# Reading a nanobody interface, mutant by mutant

How do you cover a protein surface where greasy side chains sit right next to charged ones? Burying the former is favorable, while burying the latter means stripping away water, a cost that good polar partners have to repay. That is the problem posed by this site on a DUF2004 domain-containing protein from a Clostridiaceae bacterium, where helices run alongside a strand. The binder is a nanobody (VHH) of 119 residues.

Target sequence: MDTSGIFGFLKNEGFADVSKMDYDEDIVVFKFLYEFNKPELDAAKEYADENYDEDNGEDEWYEEYYMPYLTDTAADNIRNVFDDIREEFEVEGDFIIYEMERENTDGCEVVMAFANMEIEINLDDIIEDLNL

Starting nanobody: QVQLQESGGGLVQAGGSLRLSCAASGTNFVLIIMGWYRQAPGKQREWVAGISLTGSAEYADFVKGRFTISRDNAKNTVFLQMNSLKPEDTAVYYCNRARELGGGGSEPWGKGTQVTVSS

Every structure and every change in binding here is a computed prediction, not a measurement. Numbering runs sequentially along each chain, without an antibody scheme. Mutations are always in the binder, and each mutant is built on and compared with the baseline, meaning the best design so far.

## 1. I32P, I33T, T54D and P108R

In CDR1, Ile32 rests against the target's Ala75 and Ile97, and Ile33 grazes its Arg79. Thr54 in CDR2 hydrogen-bonds to target Asp72, while Pro108 in CDR3 has no lasting contact.

The predicted result for this mutant is a large loss of binding relative to the baseline. No reliable bound structure emerges. Proline could distort CDR1, and Asp54 could repel the target's Asp72, but the four mutations can't be separated here.

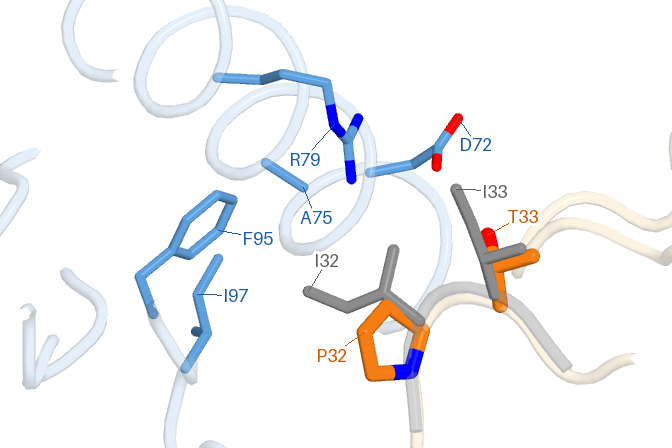
I32P and I33T, overlaid on the earlier design's pose near target Ala75, Arg79 and Ile97, with old side chains in gray, new ones in orange and target residues in blue. The close-ups each come from a single predicted structure, whose polar contacts are dashed; the text counts only contacts that most of the models share.

## 2. F29Y, I33T, T54E and R99S

Phe29 in CDR1 lies against the target's Ile96 and Tyr98. Arg99 in CDR3 forms salt bridges with target Glu92 and Asp94 and hydrogen-bonds to Gly93 and Arg79. Ile33 and Thr54 sit as before.

For predicted binding, this combination is harmful. Again the model can't place the binder with confidence. Both mutants so far carry I33T and an acid at position 54, which makes those suspects without isolating either.

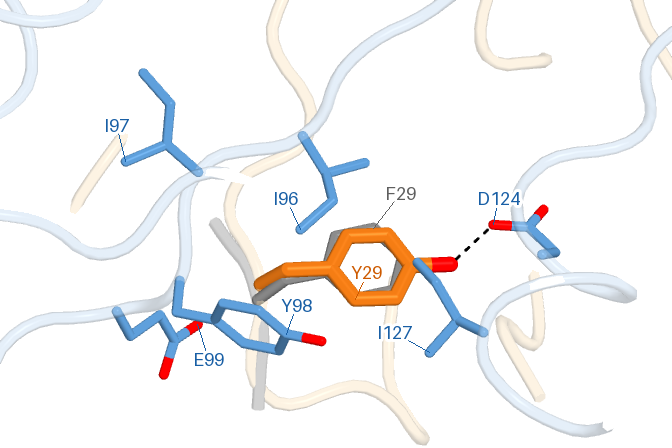
F29Y beside target Ile96, Tyr98, Asp124 and Ile127.

## 3. I32P

This time only Ile32 changes, the residue touching the target's Ala75 and Ile97.

Per the model, I32P probably impairs recognition of the target. It is enough by itself to leave the binding mode uncertain. Proline lacks a backbone NH and restricts the chain's angles, so it may disturb the shape CDR1 needs to meet the target's strand.

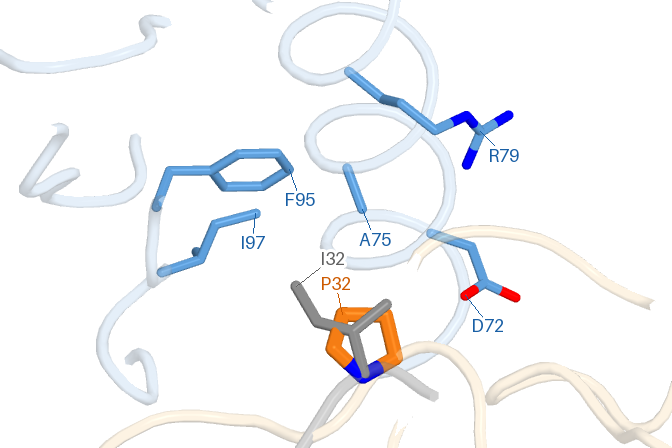
I32P near target Ala75, Phe95 and Ile97.

## 4. F29Y

Here the sole change is a hydroxyl added to Phe29, whose ring sits against target Ile96 and Tyr98.

So here's the deal with F29Y: it is predicted to bind better, and it becomes the baseline. Tyr29 keeps the ring contacts, extends to target Ile127 and hydrogen-bonds to Asp124. Binder Leu53 also picks up contact with target Asp72. Tyrosine seems to suit a hydrophobic patch with an acid at its rim. Notice that this same mutation was hidden inside the losing mutant 2.

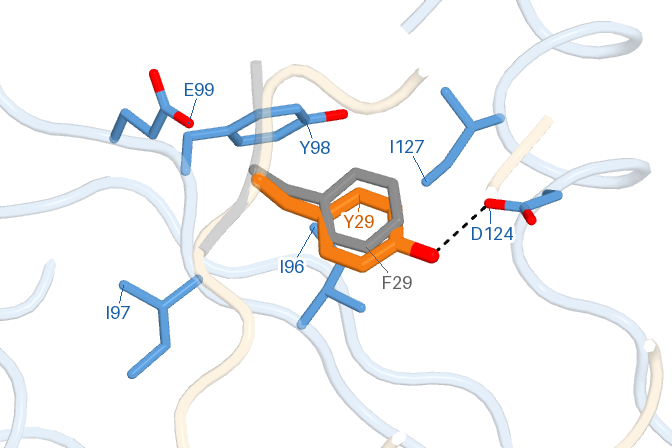
F29Y among target Ile96, Tyr98, Asp124 and Ile127.

## 5. R99L

In this baseline, Arg99 pairs with target Asp94 and hydrogen-bonds to the backbone of Gly93, while its own backbone bonds to Arg79.

The computed outcome of R99L is a more stable complex, so it is carried forward. Leu99 keeps the backbone bond, gives up the side chain's polar contacts and settles against target Phe82 and Phe95. Covering those rings is probably worth more than a salt bridge that has to compete with water.

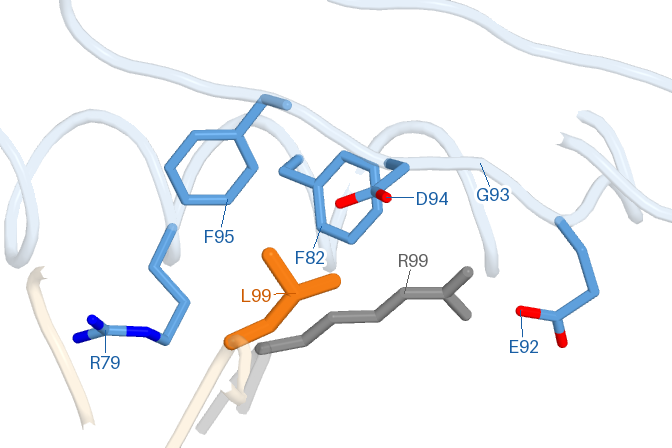
R99L with target Arg79, Phe82, Asp94 and Phe95.

## 6. Y29K

Tyr29 contacts the target's Ile96, Tyr98 and Ile127 and hydrogen-bonds to Asp124.

For this binder, Y29K is expected to hinder binding severely. Lys29 still touches the hydrophobic residues but makes no bond to Asp124, despite the opposite charges. A thin, flexible chain is probably a poor substitute for a ring, and its charge goes without a partner.

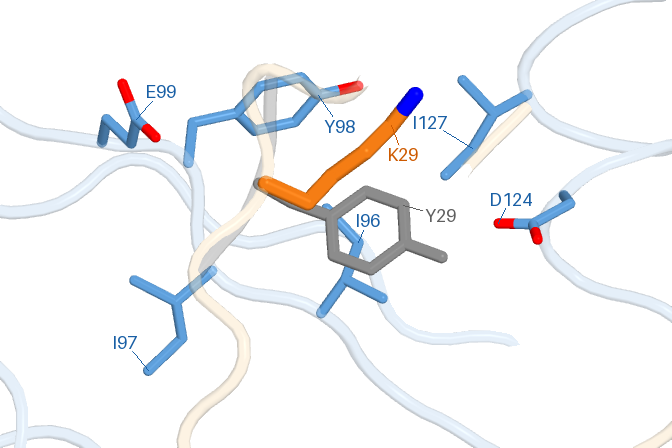
Y29K near target Ile96, Tyr98, Asp124 and Ile127.

## 7. L99Q

Leu99, which leans on target Phe82 and Phe95, is swapped for a polar residue of similar size.

Predicted binding of L99Q falls below the baseline. Gln99 hydrogen-bonds to target Asp94 and the Gly93 backbone but leaves both phenylalanines. This resembles the arginine arrangement, and supports the idea that hydrophobic contact matters more here than side-chain hydrogen bonds.

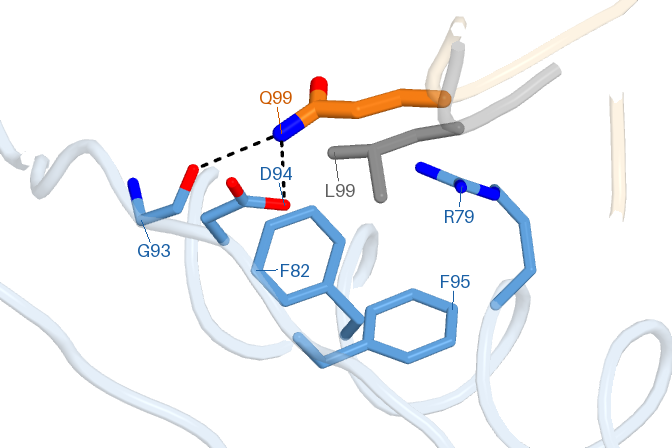
L99Q with target Phe82, Gly93, Asp94 and Phe95.

## 8. I32V

Ile32 now touches the target's Thr71, Ala75 and Ile97. Valine is one carbon smaller.

In the prediction, I32V is beneficial, and it joins the baseline. Val32 retains only the Ala75 contact in this model, and the backbone hydrogen bond between binder Asn28 and target Glu99 disappears. The contacts don't explain the gain, though a smaller branched residue might fit more comfortably against the helix.

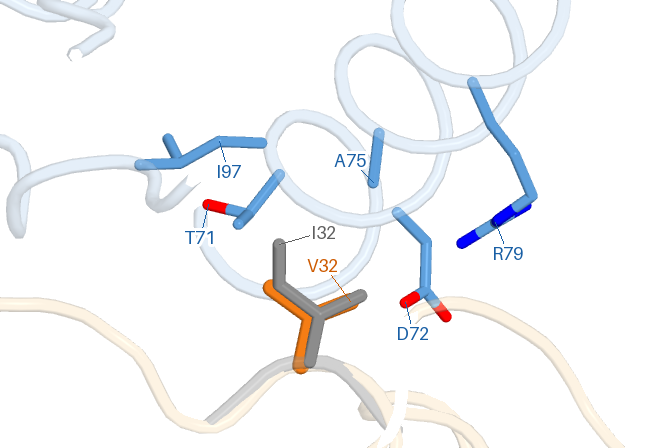
I32V beside target Thr71, Ala75 and Ile97.

## 9. L99F

Back at Leu99, the neighbor of target Phe82 and Phe95, the replacement is a larger hydrophobic residue.

According to the model, L99F likely weakens recognition. Phe99 keeps both aromatic neighbors and the backbone bond to target Arg79, and also reaches Arg86. No lost contact accounts for the drop. Perhaps the rigid ring fits less well than leucine, so hydrophobicity alone isn't enough.

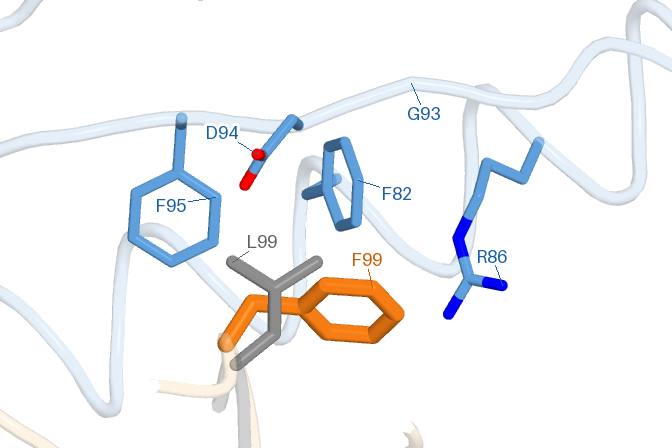
L99F near target Phe82, Arg86 and Phe95.

## 10. S52L, S56I, S106R and E107D

In CDR2, Ser52 hydrogen-bonds to target Asp72 and Ser56 has no regular partner. In CDR3, Ser106 and Glu107 just brush the target's Asp94 and Glu120, respectively.

Here's the deal with this set: it is predicted to bind better, and all four mutations enter the baseline. Leu52 rests against target Asp72, while Ile56 stays out of contact. Arg106 forms a salt bridge with target Asp94 and a hydrogen bond to the Gly93 backbone. Asp107 lands near the like charges of target Asp94 and Asp124.

Elsewhere, binder Gln1 gains a hydrogen bond to target Asn122, and binder Glu100 pairs with Arg79 as Leu99 loses its backbone bond there. With so much shifting, no single mutation can take the credit.

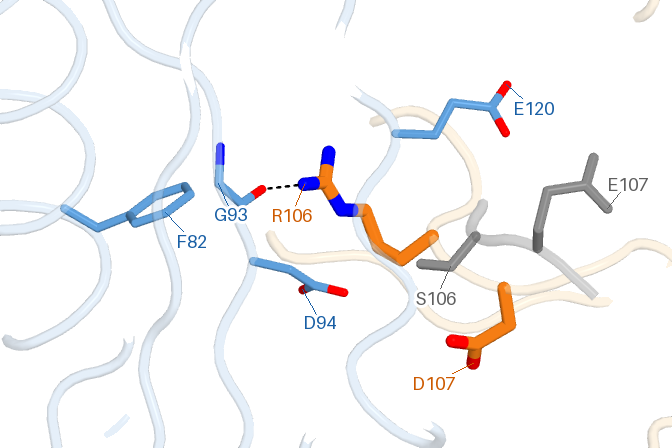
S106R and E107D near target Gly93, Asp94 and Glu120.

## 11. T54A

Thr54 now nestles among the target's Tyr47, Pro68 and Tyr69, and bonds to Asp72 through both side chain and backbone.

In the model, T54A leaves the stability of the complex about unchanged, so the baseline keeps threonine. Ala54 holds on to the ring contacts, and its backbone hydrogen-bonds to target Tyr47 and Asp72. The hydroxyl looks dispensable, probably because the backbone does much of the polar work.

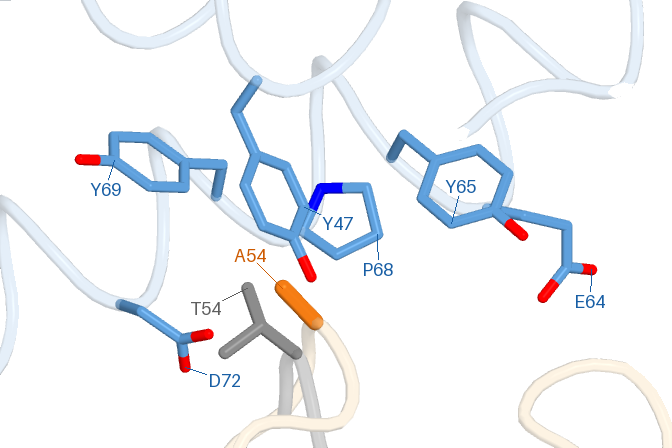
T54A among target Tyr47, Pro68, Tyr69 and Asp72.

## 12. Y29M

Methionine replaces Tyr29, which spans target Ile96, Tyr98, Ile127 and Asp124.

For this binder, the prediction is that Y29M badly hinders binding. The model finds no dependable complex, so there are no new contacts to inspect. Together with lysine, this suggests that a flexible chain, charged or greasy, can't stand in for the ring and its hydroxyl.

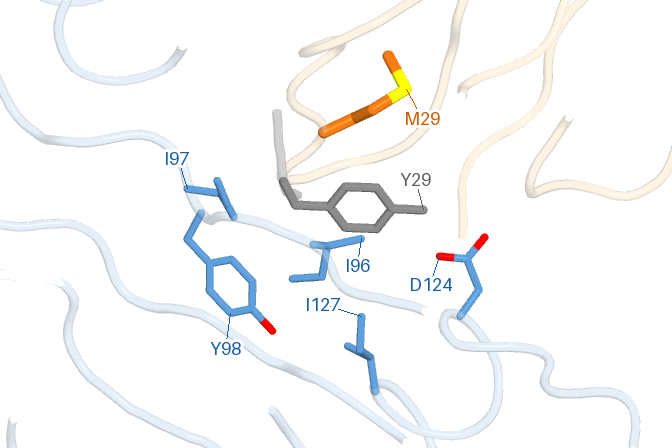
Y29M, overlaid on the earlier design's pose near target Ile96, Tyr98, Asp124 and Ile127.

## 13. N28Q, Y29F, V32Q and L99R

On the target, Asn28 touches Tyr98, Tyr29 links the hydrophobic patch to Asp124, Val32 meets Thr71 and Ala75, and Leu99 covers Phe82 and Phe95.

The computed result is a large loss of binding against the baseline. Gln28 makes a backbone bond with target Glu99, Gln32 hydrogen-bonds to target Asp72 and Arg79, and Arg99 regains its salt bridge. But Phe29 can't bond to target Asp124, Arg99 abandons the phenylalanines, and binder Gln1 loses its contacts. Undoing two individually favorable mutations plausibly contributes, while the glutamines' effects remain unresolved.

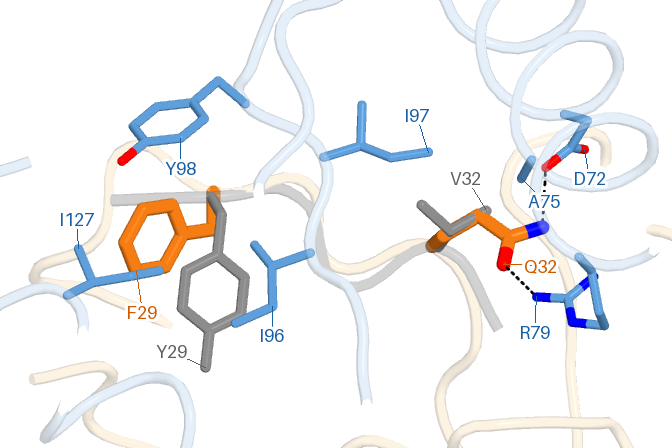
Y29F and V32Q with target Asp72, Ala75, Arg79, Ile96 and Tyr98.

## 14. R106E

This reverses the charge of Arg106, which pairs with target Asp94 and bonds to the Gly93 backbone.

For predicted binding, R106E is inconsequential, and arginine stays in the baseline. Glu106 loses those interactions and puts a negative charge near target Asp94. The contacts would suggest a penalty, but water may screen the charges here. It also casts doubt on that salt bridge as the source of mutant 10's gain.

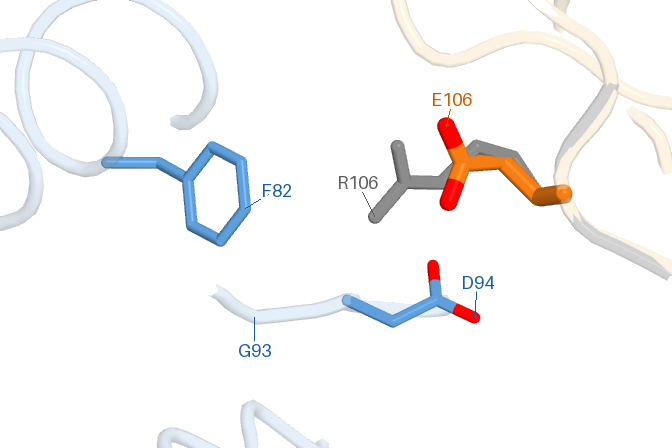
R106E near target Phe82, Gly93 and Asp94.

## 15. N28Y, V32M, T54M and R97V

Asn28 touches target Tyr98, Val32 sits against Thr71 and Ala75, and Thr54 occupies the niche by Tyr47 and Asp72. Arg97 in CDR3 forms a salt bridge with target Asp94 and hydrogen-bonds to the Phe95 backbone.

Per the model, this mutant probably impairs recognition, and by a wide margin. Tyr28 only skims the target, Met32 reaches target Phe95 and Ile97, and Met54 loses target Pro68 and the side-chain bond to Asp72. Val97 makes no lasting contact. Crowding and the missing arginine could both matter.

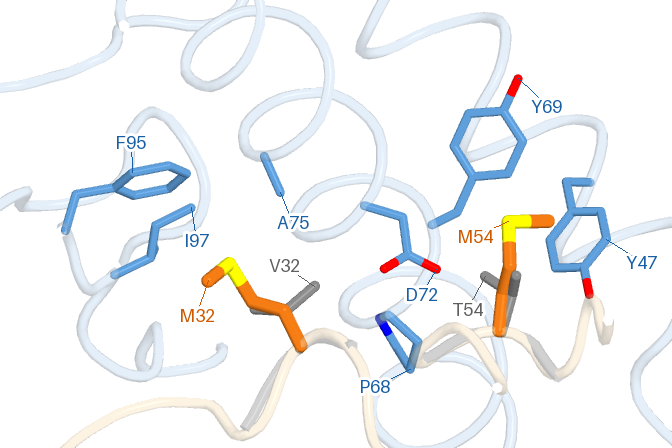
T54M and V32M with target Tyr47, Pro68, Asp72, Ala75, Phe95 and Ile97.

## 16. R97V

Now only Arg97 changes, the residue engaging target Asp94 and the Phe95 backbone.

The deal with R97V is that it is predicted to bind worse, so the baseline stands. Val97 doesn't engage the target. Binder Glu100 also loses its salt bridge to target Arg79, and binder Arg106 its bond to Gly93, suggesting that Arg97 helps position CDR3. The loss is smaller than in mutant 15, so the other mutations there probably add to the damage.

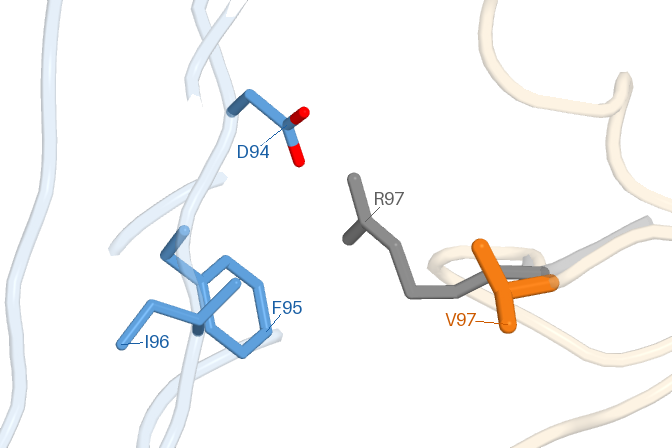
R97V beside target Asp94, Phe95 and Ile96.

## What this target wants

The best design overall is mutant 10, carrying F29Y, I32V, S52L, S56I, R99L, S106R and E107D. It is predicted to bind far better than the start, with a confidently modelled interface.

Final nanobody: QVQLQESGGGLVQAGGSLRLSCAASGTNYVLVIMGWYRQAPGKQREWVAGILLTGIAEYADFVKGRFTISRDNAKNTVFLQMNSLKPEDTAVYYCNRALELGGGGRDPWGKGTQVTVSS

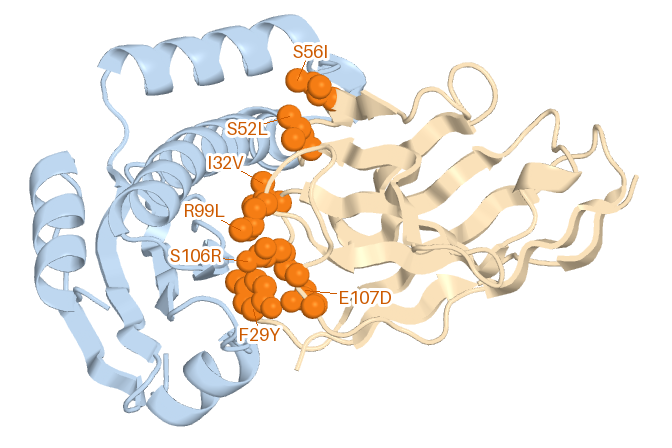
The final complex, with the target in pale blue, the binder in pale orange and side chains that differ from the start as orange spheres.

The predictions favor tyrosine at binder position 29, with its ring against target Ile96, Tyr98 and Ile127 and its hydroxyl on Asp124. Next door, the backbone of binder Val30 pairs with target Ile97 throughout the start and finish, though that position is untested. Position 32 does best with a small branched residue against target Ala75. Position 99 prefers leucine against target Phe82 and Phe95, and position 97 favors keeping the arginine that engages target Asp94 and the Phe95 backbone.

There is more freedom at position 54, where threonine and alanine fare alike, and at 106, which accepts either charge. The mutations at 52, 56, 106 and 107 are supported only as a group.

The predictions argue against lysine or methionine at 29, proline at 32, valine at 97, and polar residues or a bulky ring at 99. Acids at 54 are suspect but never tested alone. Although the target is acidic, the models give no general reward for positive charge, and favor well-fitted hydrophobic contacts backed by a few precisely placed polar ones.